# An antibody Fv against a Flavobacteriaceae thioredoxin family protein

The surface this Fv covered on its target, a thioredoxin family protein from Flavobacteriaceae, ran from tyrosine-bearing loops, past an acidic patch, to a helical face. VH lay over the loops and the acidic patch, and VL over the helices.

Target sequence: MKYAIVLCAVLSIWACNNQKKATDGSEGTAVDSTNAMGGSDAKAAMADPLNEIVPNEEYDTIMLGRINRNGLQQEPFSGWFTSTYDVQPVDSSMVNKIEPLLQDVSITVFMGTWCSDSQREIPHLYKILDAADFDYDKFTVYAVDDMKTTPSNIEEEYNIAYVPTIIFSKNGEEMDRFVEYAQNTLEEDIYAILSGAEYKDPYEE

Starting design: VH: QVQLQESGPELVKPGASVKISCKASGYTFTSNRMSWVKQSNGKSLEWIGIINTRISLTNYNQKFKGKATLTVDQASSTAYMQLNSLTSEDSAVYYCVRSTRNGDGFAYWGQGTTLTVSS VL: DIVLTQSPSSIYASLGERVTLTCKASQDVIDFLNWFQQKPGKSPKTLIYRASNLADGVPSRFSGGGSGQDYSLTISSLEFEDIGIYYCLQYFSIPATFGGGTRLEIK

Structure prediction before any mutation:
């Protein structure tokens, strides 16, 4: 079995677009005896510790839970993060349009460090936001496993089924989200979301 | 085992439209994205676009925007590509291609559909 | 668009020889590279993804390598069944683009 199940990531049934059973399949009980024990929900240890790295059978190691740029810039993730950041283009005219629209916007990202789509898009997002001088106090990133879950199950609050997902919010309400891959370019998609132009959220109908 | 069965050869006149089908079997249709690729005689392969088969999210090569429209029918596990306003330049073999699950390109190829556009 | 240049355009080699094909990208593609084999009259078959990962069912005599802009496919010992045209594909940048192909023939 240790062949190259390489045509999709090995065990590829749960790659970037595995649908999360956030709606609680019966599997939830096997996860943790906590179904009957609501009191254990408040454990701080299950609250996504920063930059946690865990073993993974298919991908060797992955990040899980809350992460930041410093985590992505360390081994074994720094290779693809730094290289992709360096080579991705930035459209200055589009960034000039995006920058004023980022006022009071919060950005929440769900990604898989094992996911090639996430490895392509998230460093590009950082480069765009750097060029727009974005306030990273308003930026939150979560890494998911190949089942699209986090230790705290924060992804359920956002109905995450695909990675990467980039959610833009203002005044505590979601404006729209980028899902998986760009419909045009990453900058154009971001601009469409922020400006209120027509942008099809994949979860709409 | 994974199979992608495309519709048969098409002979059409300039200006017409054609709809090529790609029926998938051997895996869960909605678990992988589907790309379409054009191969012209004596020329390199060209990527046309990709569709997420569960939510119909598409991305097109700019060269094919307006020429190609990608759709799916989940109930029949079938992807479709419609080509409009056909010219002789559209004569080619067209492949559906199942993408890898983690975004690492193309995994399985259909057998190809030969399209001939002639007056 | 990223241009992939494959060389040589044709290879004539003997059975058992080591054969190396190259694919040069016009910019860094960060190992987002497939290799395909297309035998006469058949659809393409995926050999390699992410520059070096061997696809399931592909013989171990095939290997991929390189990084940045310069990638290669190596057949360690050529067999008759390896006759065909080999293509590379980059999927780092939209649109995904293919190389022009390398034809491999047996002497």
């Amino acid at each position: 079995m240790k062949y190259a199940i390489v045509l999709c990531a090995v065990l590829s049934i749960w790659a970037c677009n595995n649908q999360k059973k956030a709606t609680d399949g019966s599997e939830g009980t096997a996860v943790d005896s906590t179904n009957a024990m609501g009191g254990s929900d408040a454990k701080a240890a299950m609250a996504d510790p920063l930059n946690e790295i865990v073993p993974n059978e298919e991908y060797d190691t992955i990040m899980l839970g809350r992460i930041n740029r410093n985590g992505l810039q360390q081994e074994p993730f720094s290779g693809w993060f730094t290289s992709t950041y360096d080579v991705q283009p930035v459209d200055s005219s589009m960034v000039n349009k995006i920058e004023p629209l980022l006022q009071d916007v919060s950005i929440t990202v769900f990604m898989g460090t094992w996911c090639s789509d996430s490895q392509r898009e998230i460093p590009h997002l950082y480069k765009i936001l750097d060029a727009a001088d974005f306030d990273y106090d308003k930026f939150t990133v979560y890494a998911v496993d190949d089942m699209k879950t986090t230790p705290s199950n924060i992804e359920e609050e956002y109905n995450i089924a695909y990675v990467p997902t980039i959610i833009f919010s203002k005044n505590g309400e979601e404006m729209d989200r980028f899902v998986e891959y760009a419909q045009n370019t990453l900058e154009e998609d971001i601009y469409a979301i922020l400006s209120g132009a027509e942008y099809k959220d994949p979860y709409e109908e | 085992q994974v199979q992608l069965q495309e519709s048969g050869p098409e002979l059409v006149k300039p200006g017409a439209s054609v709809k090529i089908s790609c029926k998938a079997s051997g895996y869960t249709f909605t678990s992988n994205r589907m790309s379409w690729v054009k191969q012209s005689n004596g020329k390199s392969l060209e990527w046309i676009g990709i569709i997420n088969t569960r939510i119909s999210l598409t991305n097109y090569n700019q060269k094919f925007k307006g020429k190609a429209t990608l759709t799916v029918d989940q109930a029949s596990s079938t992807a479709y590509m419609q080509l409009n306003s056909l010219t002789s330049e559209d004569s080619a073999v067209y492949y559906c291609v199942r993408s890898t699950r983690n975004g690492d390109g193309f995994a399985y190829w259909g057998q190809g559909t030969t399209l001939t556009v002639s007056s | 668009d990223i241009v992939l240049t494959q060389s040589p355009s044709s290879i004539y080699a003997s059975l058992g020889e080591r054969v190396t094909l190259t694919c040069k990208a016009s910019q860094d593609v960060i190992d987002f590279l497939n290799w395909f084999q297309q035998k006469p009259g058949k659809s393409p078959k995926t050999l390699i993804y992410r520059a070096s990962n061997l696809a399931d069912g592909v013989p171990s005599r095939f290997s991929g390598g390189g990084s940045g802009q310069d990638y290669s496919l190596t057949i360690s010992s050529l067999e008759f069944e390896d006759i065909g045209i080999y293509y590379c594909l980059q999927y780092f940048s939209i649109p995904a683009t293919f190389g022009g192909g390398t034809r491999l023939e047996i002497k």

All structures, and all judgments of whether a swap helped or hurt binding, were computed rather than measured. Numbering is sequential along each chain and follows no antibody scheme. Binder residues are marked VH or VL, and the rest belong to the target. Each variant was made from, and compared with, the incumbent, the best design so far.

## The VH loops and their surroundings

Swapping VH arginine 101 to lysine gave tighter predicted binding than the starting design. In CDR-H3, the arginine had only grazed target Ile13 through Cys16, and the lysine grazed just Ala15. The pose shifted, however, and brought VH Ile55 against Tyr203, so the benefit may have been indirect. This variant became the incumbent.

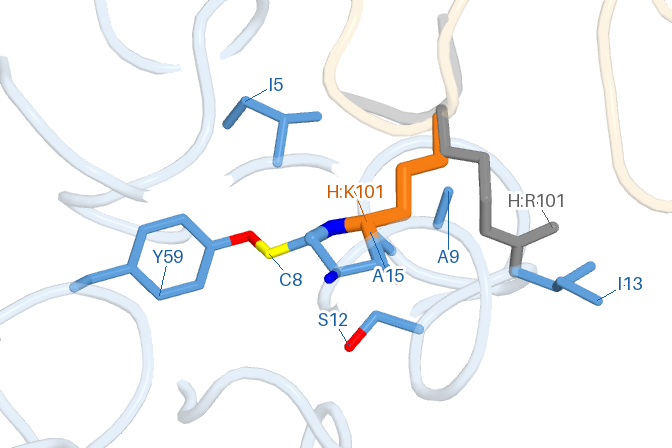
VH arginine 101 to lysine near Ile13 and Ala15, with the old side chain gray, the new one orange and target residues blue. These views use one predicted model apiece and draw its polar contacts as dashes; the text goes by what most predictions agree on, which may be fewer bonds.

Predicted affinity after VH serine 31 to glycine with VL aspartate 56 to lysine turned out far lower. Neither original residue had a steady hold on the target, and the variant could not be placed reliably, so contacts did not explain the loss.

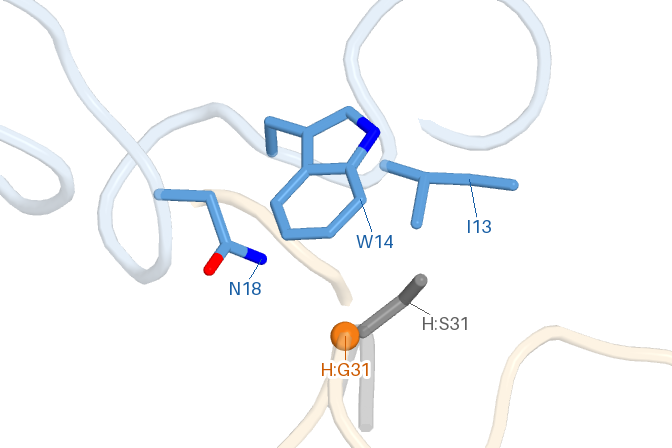
VH serine 31 to glycine, laid onto the earlier pose near target Ile13, Trp14 and Asn18.

What VH arginine 54 to valine did to modelled binding was reduce it. The CDR-H2 arginine had brushed Trp14 and Tyr162, whereas valine brushed only Tyr162. As the pose moved, VH Asn102 met target Tyr59, but VH Ile50 left Tyr181 and VH Leu57 left Gln183. That lost packing may have mattered more than the local change.

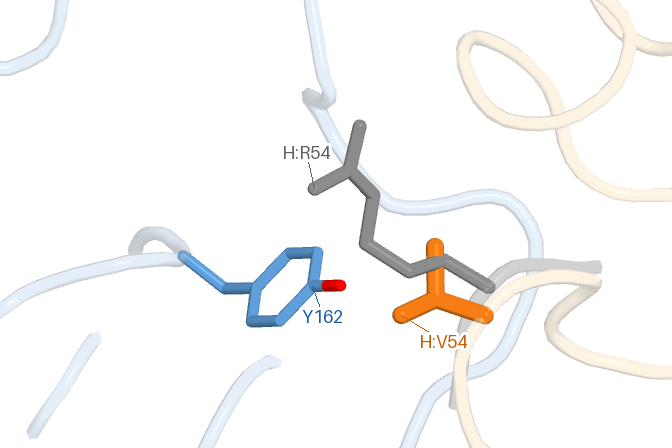
VH arginine 54 to valine beside target Tyr162, with the old binder laid onto the new pose.

Pairing VH asparagine 32 to serine with VH isoleucine 55 to tyrosine was flagged as probably far looser than the incumbent. VH Asn32 had made no lasting contact, while VH Ile55 had rested against Tyr162 and Tyr203. No dependable pose emerged. A larger ring might have crowded those tyrosines, but the swaps were not separated.

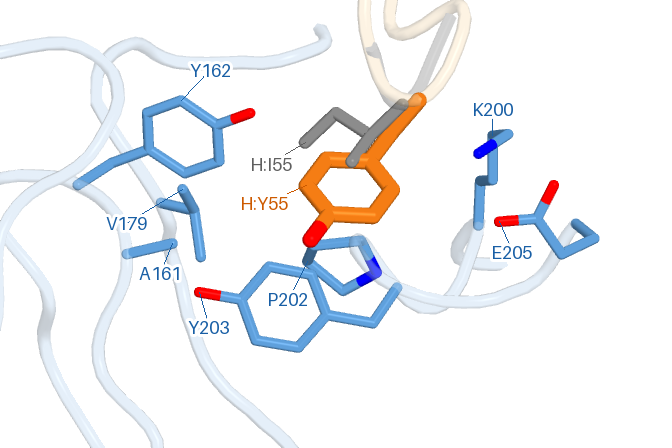
VH isoleucine 55 to tyrosine, laid onto the earlier pose among target Tyr162, Pro202 and Tyr203.

## Around target Glu180 and Tyr181

Computed affinity following VH asparagine 52 to isoleucine came out far lower. The asparagine had lain against Tyr162 and hydrogen-bonded to Glu180, with its backbone bonded to Tyr181. The variant's placement was uncertain, but isoleucine cannot replace an amide's hydrogen bond, and a branched hydrocarbon probably suited the neighboring carboxylate poorly.

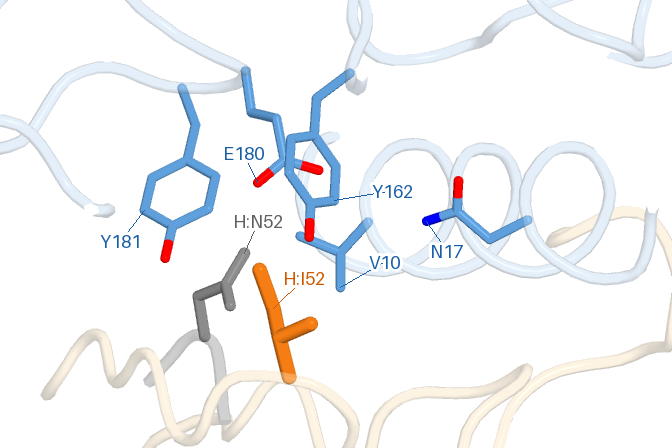
VH asparagine 52 to isoleucine, with target Tyr162, Glu180 and Tyr181.

The VH asparagine 59 to tyrosine variant sharply reduced predicted binding. Asparagine had packed against Tyr181 and hydrogen-bonded to the Ala182 backbone. Tyrosine kept Tyr181, reached Gln183 and bonded to the Val179 backbone instead, while VH Leu57 lost Gln183 in the shifted pose. Satisfying the new hydroxyl may have pulled the loop into a poorer fit.

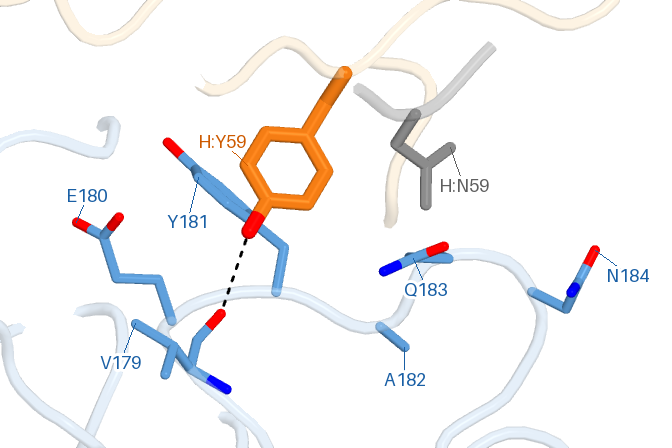
VH asparagine 59 to tyrosine along target Val179 through Asn184.

## The helical face under VL, and CDR-H2 across the site

Combining VH isoleucine 50 to lysine with VL phenylalanine 32 to tyrosine was predicted to leave binding far looser. VH Ile50 had leaned on Tyr181, and VL Phe32 on Ser116 and Arg120. The variant had no trustworthy pose. Burying a charge beside Tyr181 could have been costly, as could fitting a hydroxyl against the helix, and neither could be blamed alone.

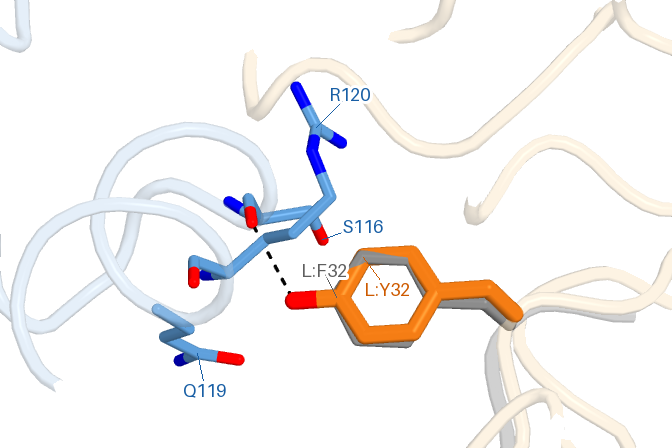
VL phenylalanine 32 to tyrosine, facing target Ser116, Gln119 and Arg120.

Modelled affinity after VL phenylalanine 92 to aspartate turned out far lower. This CDR-L3 ring had spanned Thr84, Val87, Gln88 and Arg120, bridging helical segments of the target. Aspartate gave no convincing arrangement despite the nearby arginine. A short, charged side chain presumably could not replace that broad nonpolar cover, and would have been expensive to strip of water.

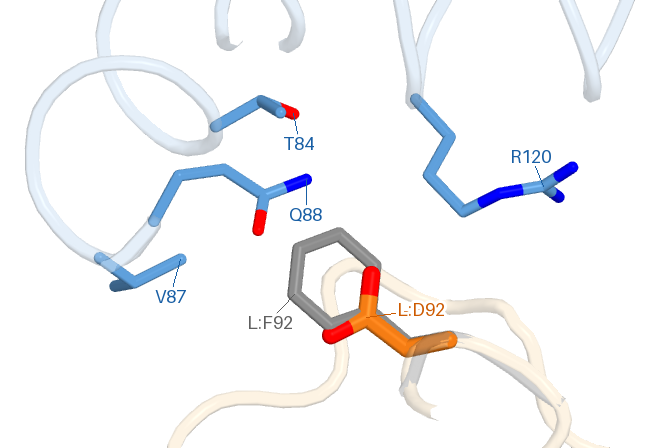
VL phenylalanine 92 to aspartate, laid onto the earlier pose by target Thr84, Val87, Gln88 and Arg120.

Together, VH asparagine 59 to phenylalanine and VL phenylalanine 92 to leucine did essentially nothing to predicted binding. VH Phe59 lay against Tyr181 and Gln183 without the Ala182 hydrogen bond, and VL Leu92 retained only Arg120. In the new pose, VH Arg33 hydrogen-bonded to Tyr181 and VL Ile30 reached Thr84, while VH Ile50 lost Tyr181 and VH Leu57 lost Gln183.

Gains and losses seemed to cancel, and the pair was not kept. It suggested that tyrosine's trouble at VH 59 lay more in its hydroxyl than its ring, and that VL 92 could accept a smaller hydrophobe, although either swap might have masked the other.

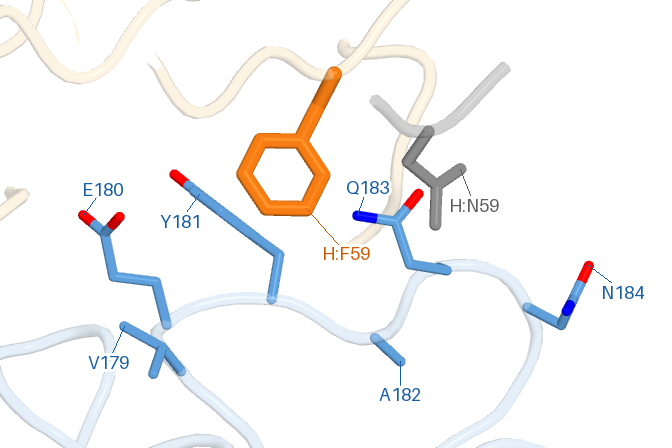
VH asparagine 59 to phenylalanine, with target Tyr181, Ala182 and Gln183.

VL aspartate 28 to proline was flagged as probably looser than the incumbent. Both side chains sat against Val87, so the contacts offered no clear reason. The pose did shift, and proline's constrained backbone may have altered CDR-L1.

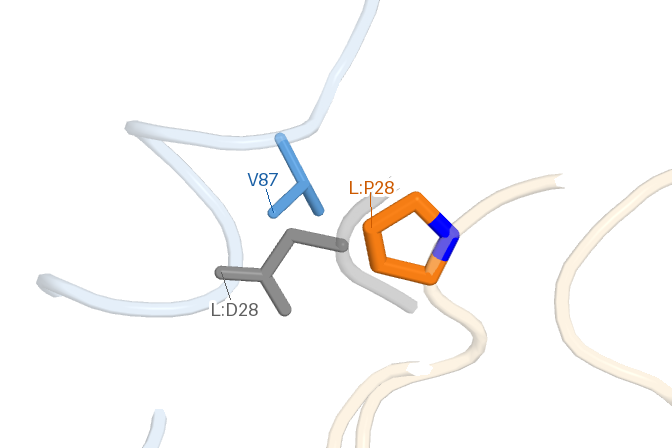
VL aspartate 28 to proline beside target Val87.

Expected affinity following VH arginine 54 to leucine with VL aspartate 28 to glycine was lower. Leucine settled on Tyr162, which arginine had merely skimmed, but glycine gave up Val87. The Fv moved, adding a hydrogen bond from the VH Thr30 backbone to Tyr162 and packing VH Asn102 against target Tyr59 and VL Ile30 against Thr84. Meanwhile VH Ile55 lost Tyr203 and VH Leu57 lost Gln183. The new contacts apparently did not repay the old.

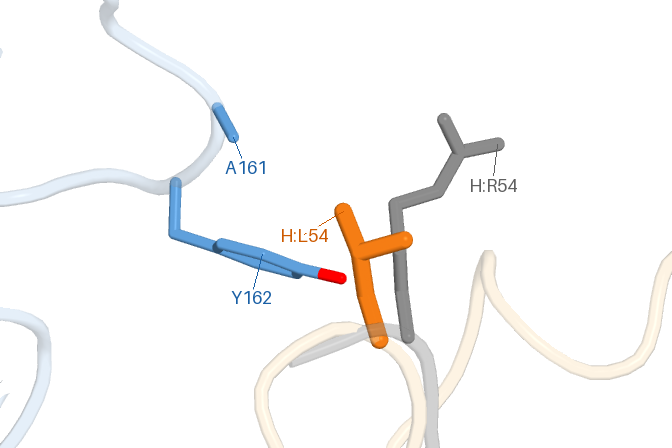
VH arginine 54 to leucine near target Ala161 and Tyr162, with the old binder laid onto the new pose.

## CDR-H3 and the target's N-terminal stretch

What VH arginine 54 to valine with VH alanine 107 to glutamate did to predicted binding was improve it. Valine lightly touched Val10 and Tyr162 in a shifted pose, where arginine had brushed Trp14 and Tyr162. Neither residue at VH 107 made steady contact.

Because the valine alone had hurt this same incumbent, the glutamate evidently made the difference, at least alongside valine. It may have acted through CDR-H3 shape or overall charge, but the contacts did not show how. Both swaps joined VH Lys101 in the new incumbent.

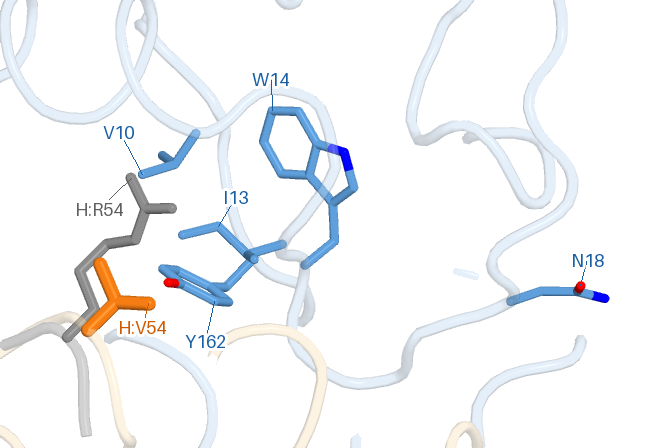
VH arginine 54 to valine, with target Val10, Trp14 and Tyr162.

Reverting VH lysine 101 to arginine while swapping VL phenylalanine 32 to tyrosine came out far looser in the prediction. The lysine's backbone had by now hydrogen-bonded to that of Asn17, and VL Phe32 still covered Ser116 and Arg120. No reliable pose was found. Both variants carrying VL Tyr32 fared badly, which cast suspicion on it without isolating it, particularly as this one also undid an earlier gain.

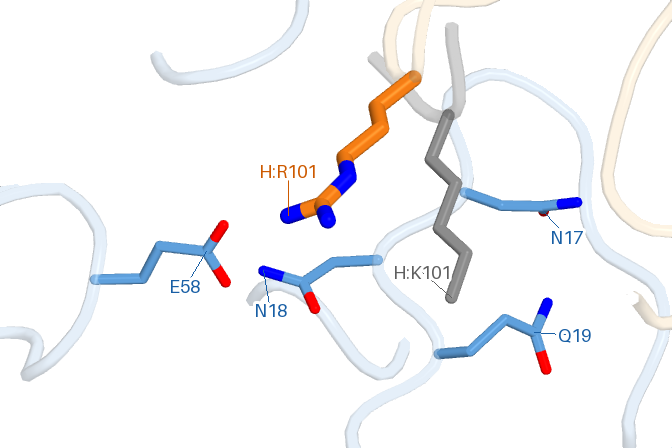
VH lysine 101 to arginine, laid onto the earlier pose near target Asn17, Asn18, Gln19 and Glu58.

Computed affinity after VH leucine 57 to glutamate with VH lysine 101 to glycine fell steeply. The leucine had packed against Tyr181 and Gln183, and the two positions had made backbone hydrogen bonds to Tyr181 and Asn17, respectively. Such bonds could in principle survive a swap, but the variant's position was unresolved. Charge in place of nonpolar packing, a more flexible CDR-H3, or both may have been responsible.

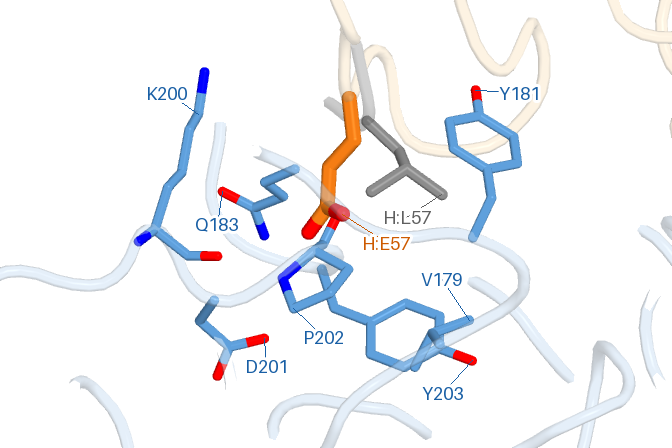
VH leucine 57 to glutamate, laid onto the earlier pose by target Tyr181, Gln183 and Tyr203.

## From the Ser116 helix to the Tyr181 loop

The VL phenylalanine 32 to aspartate variant greatly reduced modelled binding. It removed the ring that had rested on Ser116 and Arg120, and no credible pose remained. As at VL 92, an acid near Arg120 was no substitute, which suggested that this surface favored a flat nonpolar partner over a countercharge.

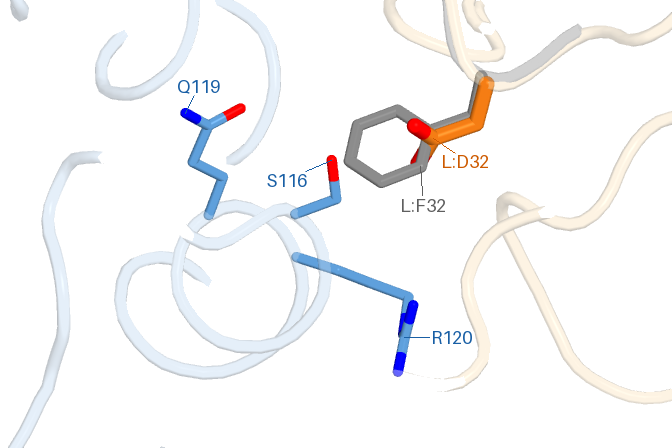
VL phenylalanine 32 to aspartate, laid onto the earlier pose against target Ser116, Gln119 and Arg120.

VH threonine 30 to isoleucine with VH arginine 33 to phenylalanine was flagged as probably far looser than the incumbent. The threonine had no stable contact, whereas the arginine had formed salt bridges with Asp117 and Glu180 and lain against Tyr181. The variant could not be positioned with confidence. Leaving those acids without their positive partner was the likelier cause, though it was not tested alone.

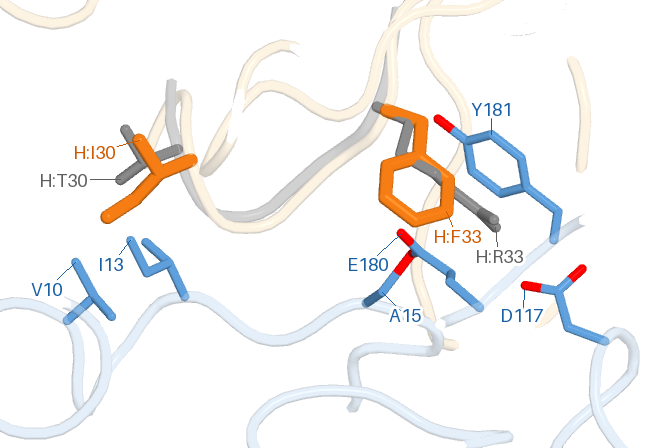
VH arginine 33 to phenylalanine and VH threonine 30 to isoleucine, laid onto the earlier pose with target Asp117, Glu180 and Tyr181.

Predicted affinity following VH threonine 58 to lysine turned out about unchanged. Threonine had only skirted Tyr181, Ala182 and Gln183, and lysine made no persistent contact in the shifted pose. The position seemed to contribute little, and the swap was not kept.

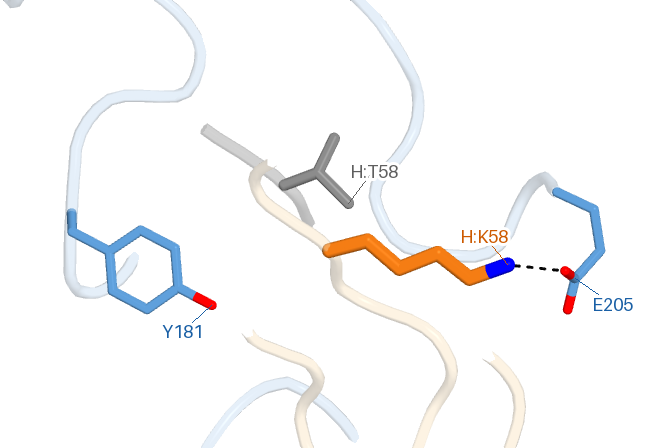
VH threonine 58 to lysine, with target Tyr181 and Glu205.

## The whole interface

The best design carried three VH swaps: arginine 54 to valine, arginine 101 to lysine and alanine 107 to glutamate. It was predicted to bind far better than the starting design, with moderate confidence in its modelled interface.

Final design: VH: QVQLQESGPELVKPGASVKISCKASGYTFTSNRMSWVKQSNGKSLEWIGIINTVISLTNYNQKFKGKATLTVDQASSTAYMQLNSLTSEDSAVYYCVRSTKNGDGFEYWGQGTTLTVSS VL: DIVLTQSPSSIYASLGERVTLTCKASQDVIDFLNWFQQKPGKSPKTLIYRASNLADGVPSRFSGGGSGQDYSLTISSLEFEDIGIYYCLQYFSIPATFGGGTRLEIK

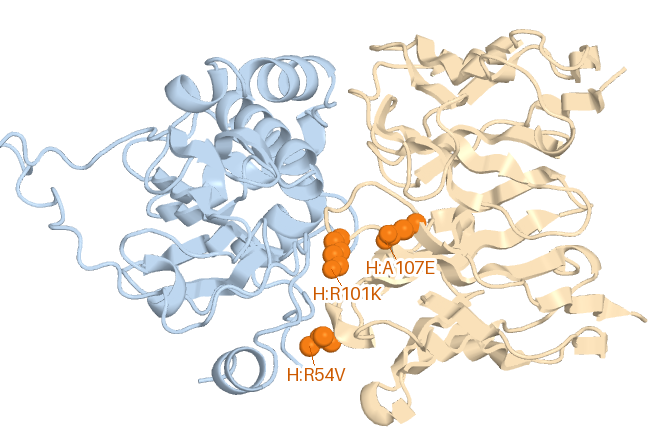
The final complex, with the target pale blue, the binder pale orange and side chains that differ from the start as orange spheres.

On the acidic patch and loops, the predictions favored a positive VH Arg33 between Asp117 and Glu180, and a small hydrogen-bonding VH Asn52 beside Glu180. Aliphatic VH Ile50 and VH Leu57 covered Tyr181, while VH Ile55 met Tyr162, Pro202 and Tyr203. Support for the arginine and these aliphatic residues came from contacts and paired swaps only. At VH 59, asparagine suited the Ala182 backbone, and phenylalanine was tolerated in one pairing.

On the helices, the predictions favored phenylalanine at VL 32 and a hydrophobe, with phenylalanine the best supported, at VL 92. VL Asp28 was best left against Val87. VH Asn102, VH Asp104 and VL Arg50 supplied hydrogen bonds around Ser116 but were never varied.

The computed results argued against acids in place of the VL rings, isoleucine at VH 52, tyrosine at VH 59 and proline at VL 28. Less directly, they discouraged new charges against Tyr181 and tyrosine at VL 32 or VH 55. The predicted gains came from leaving the central contacts intact and changing peripheral positions, where a swap's value could depend on its partner.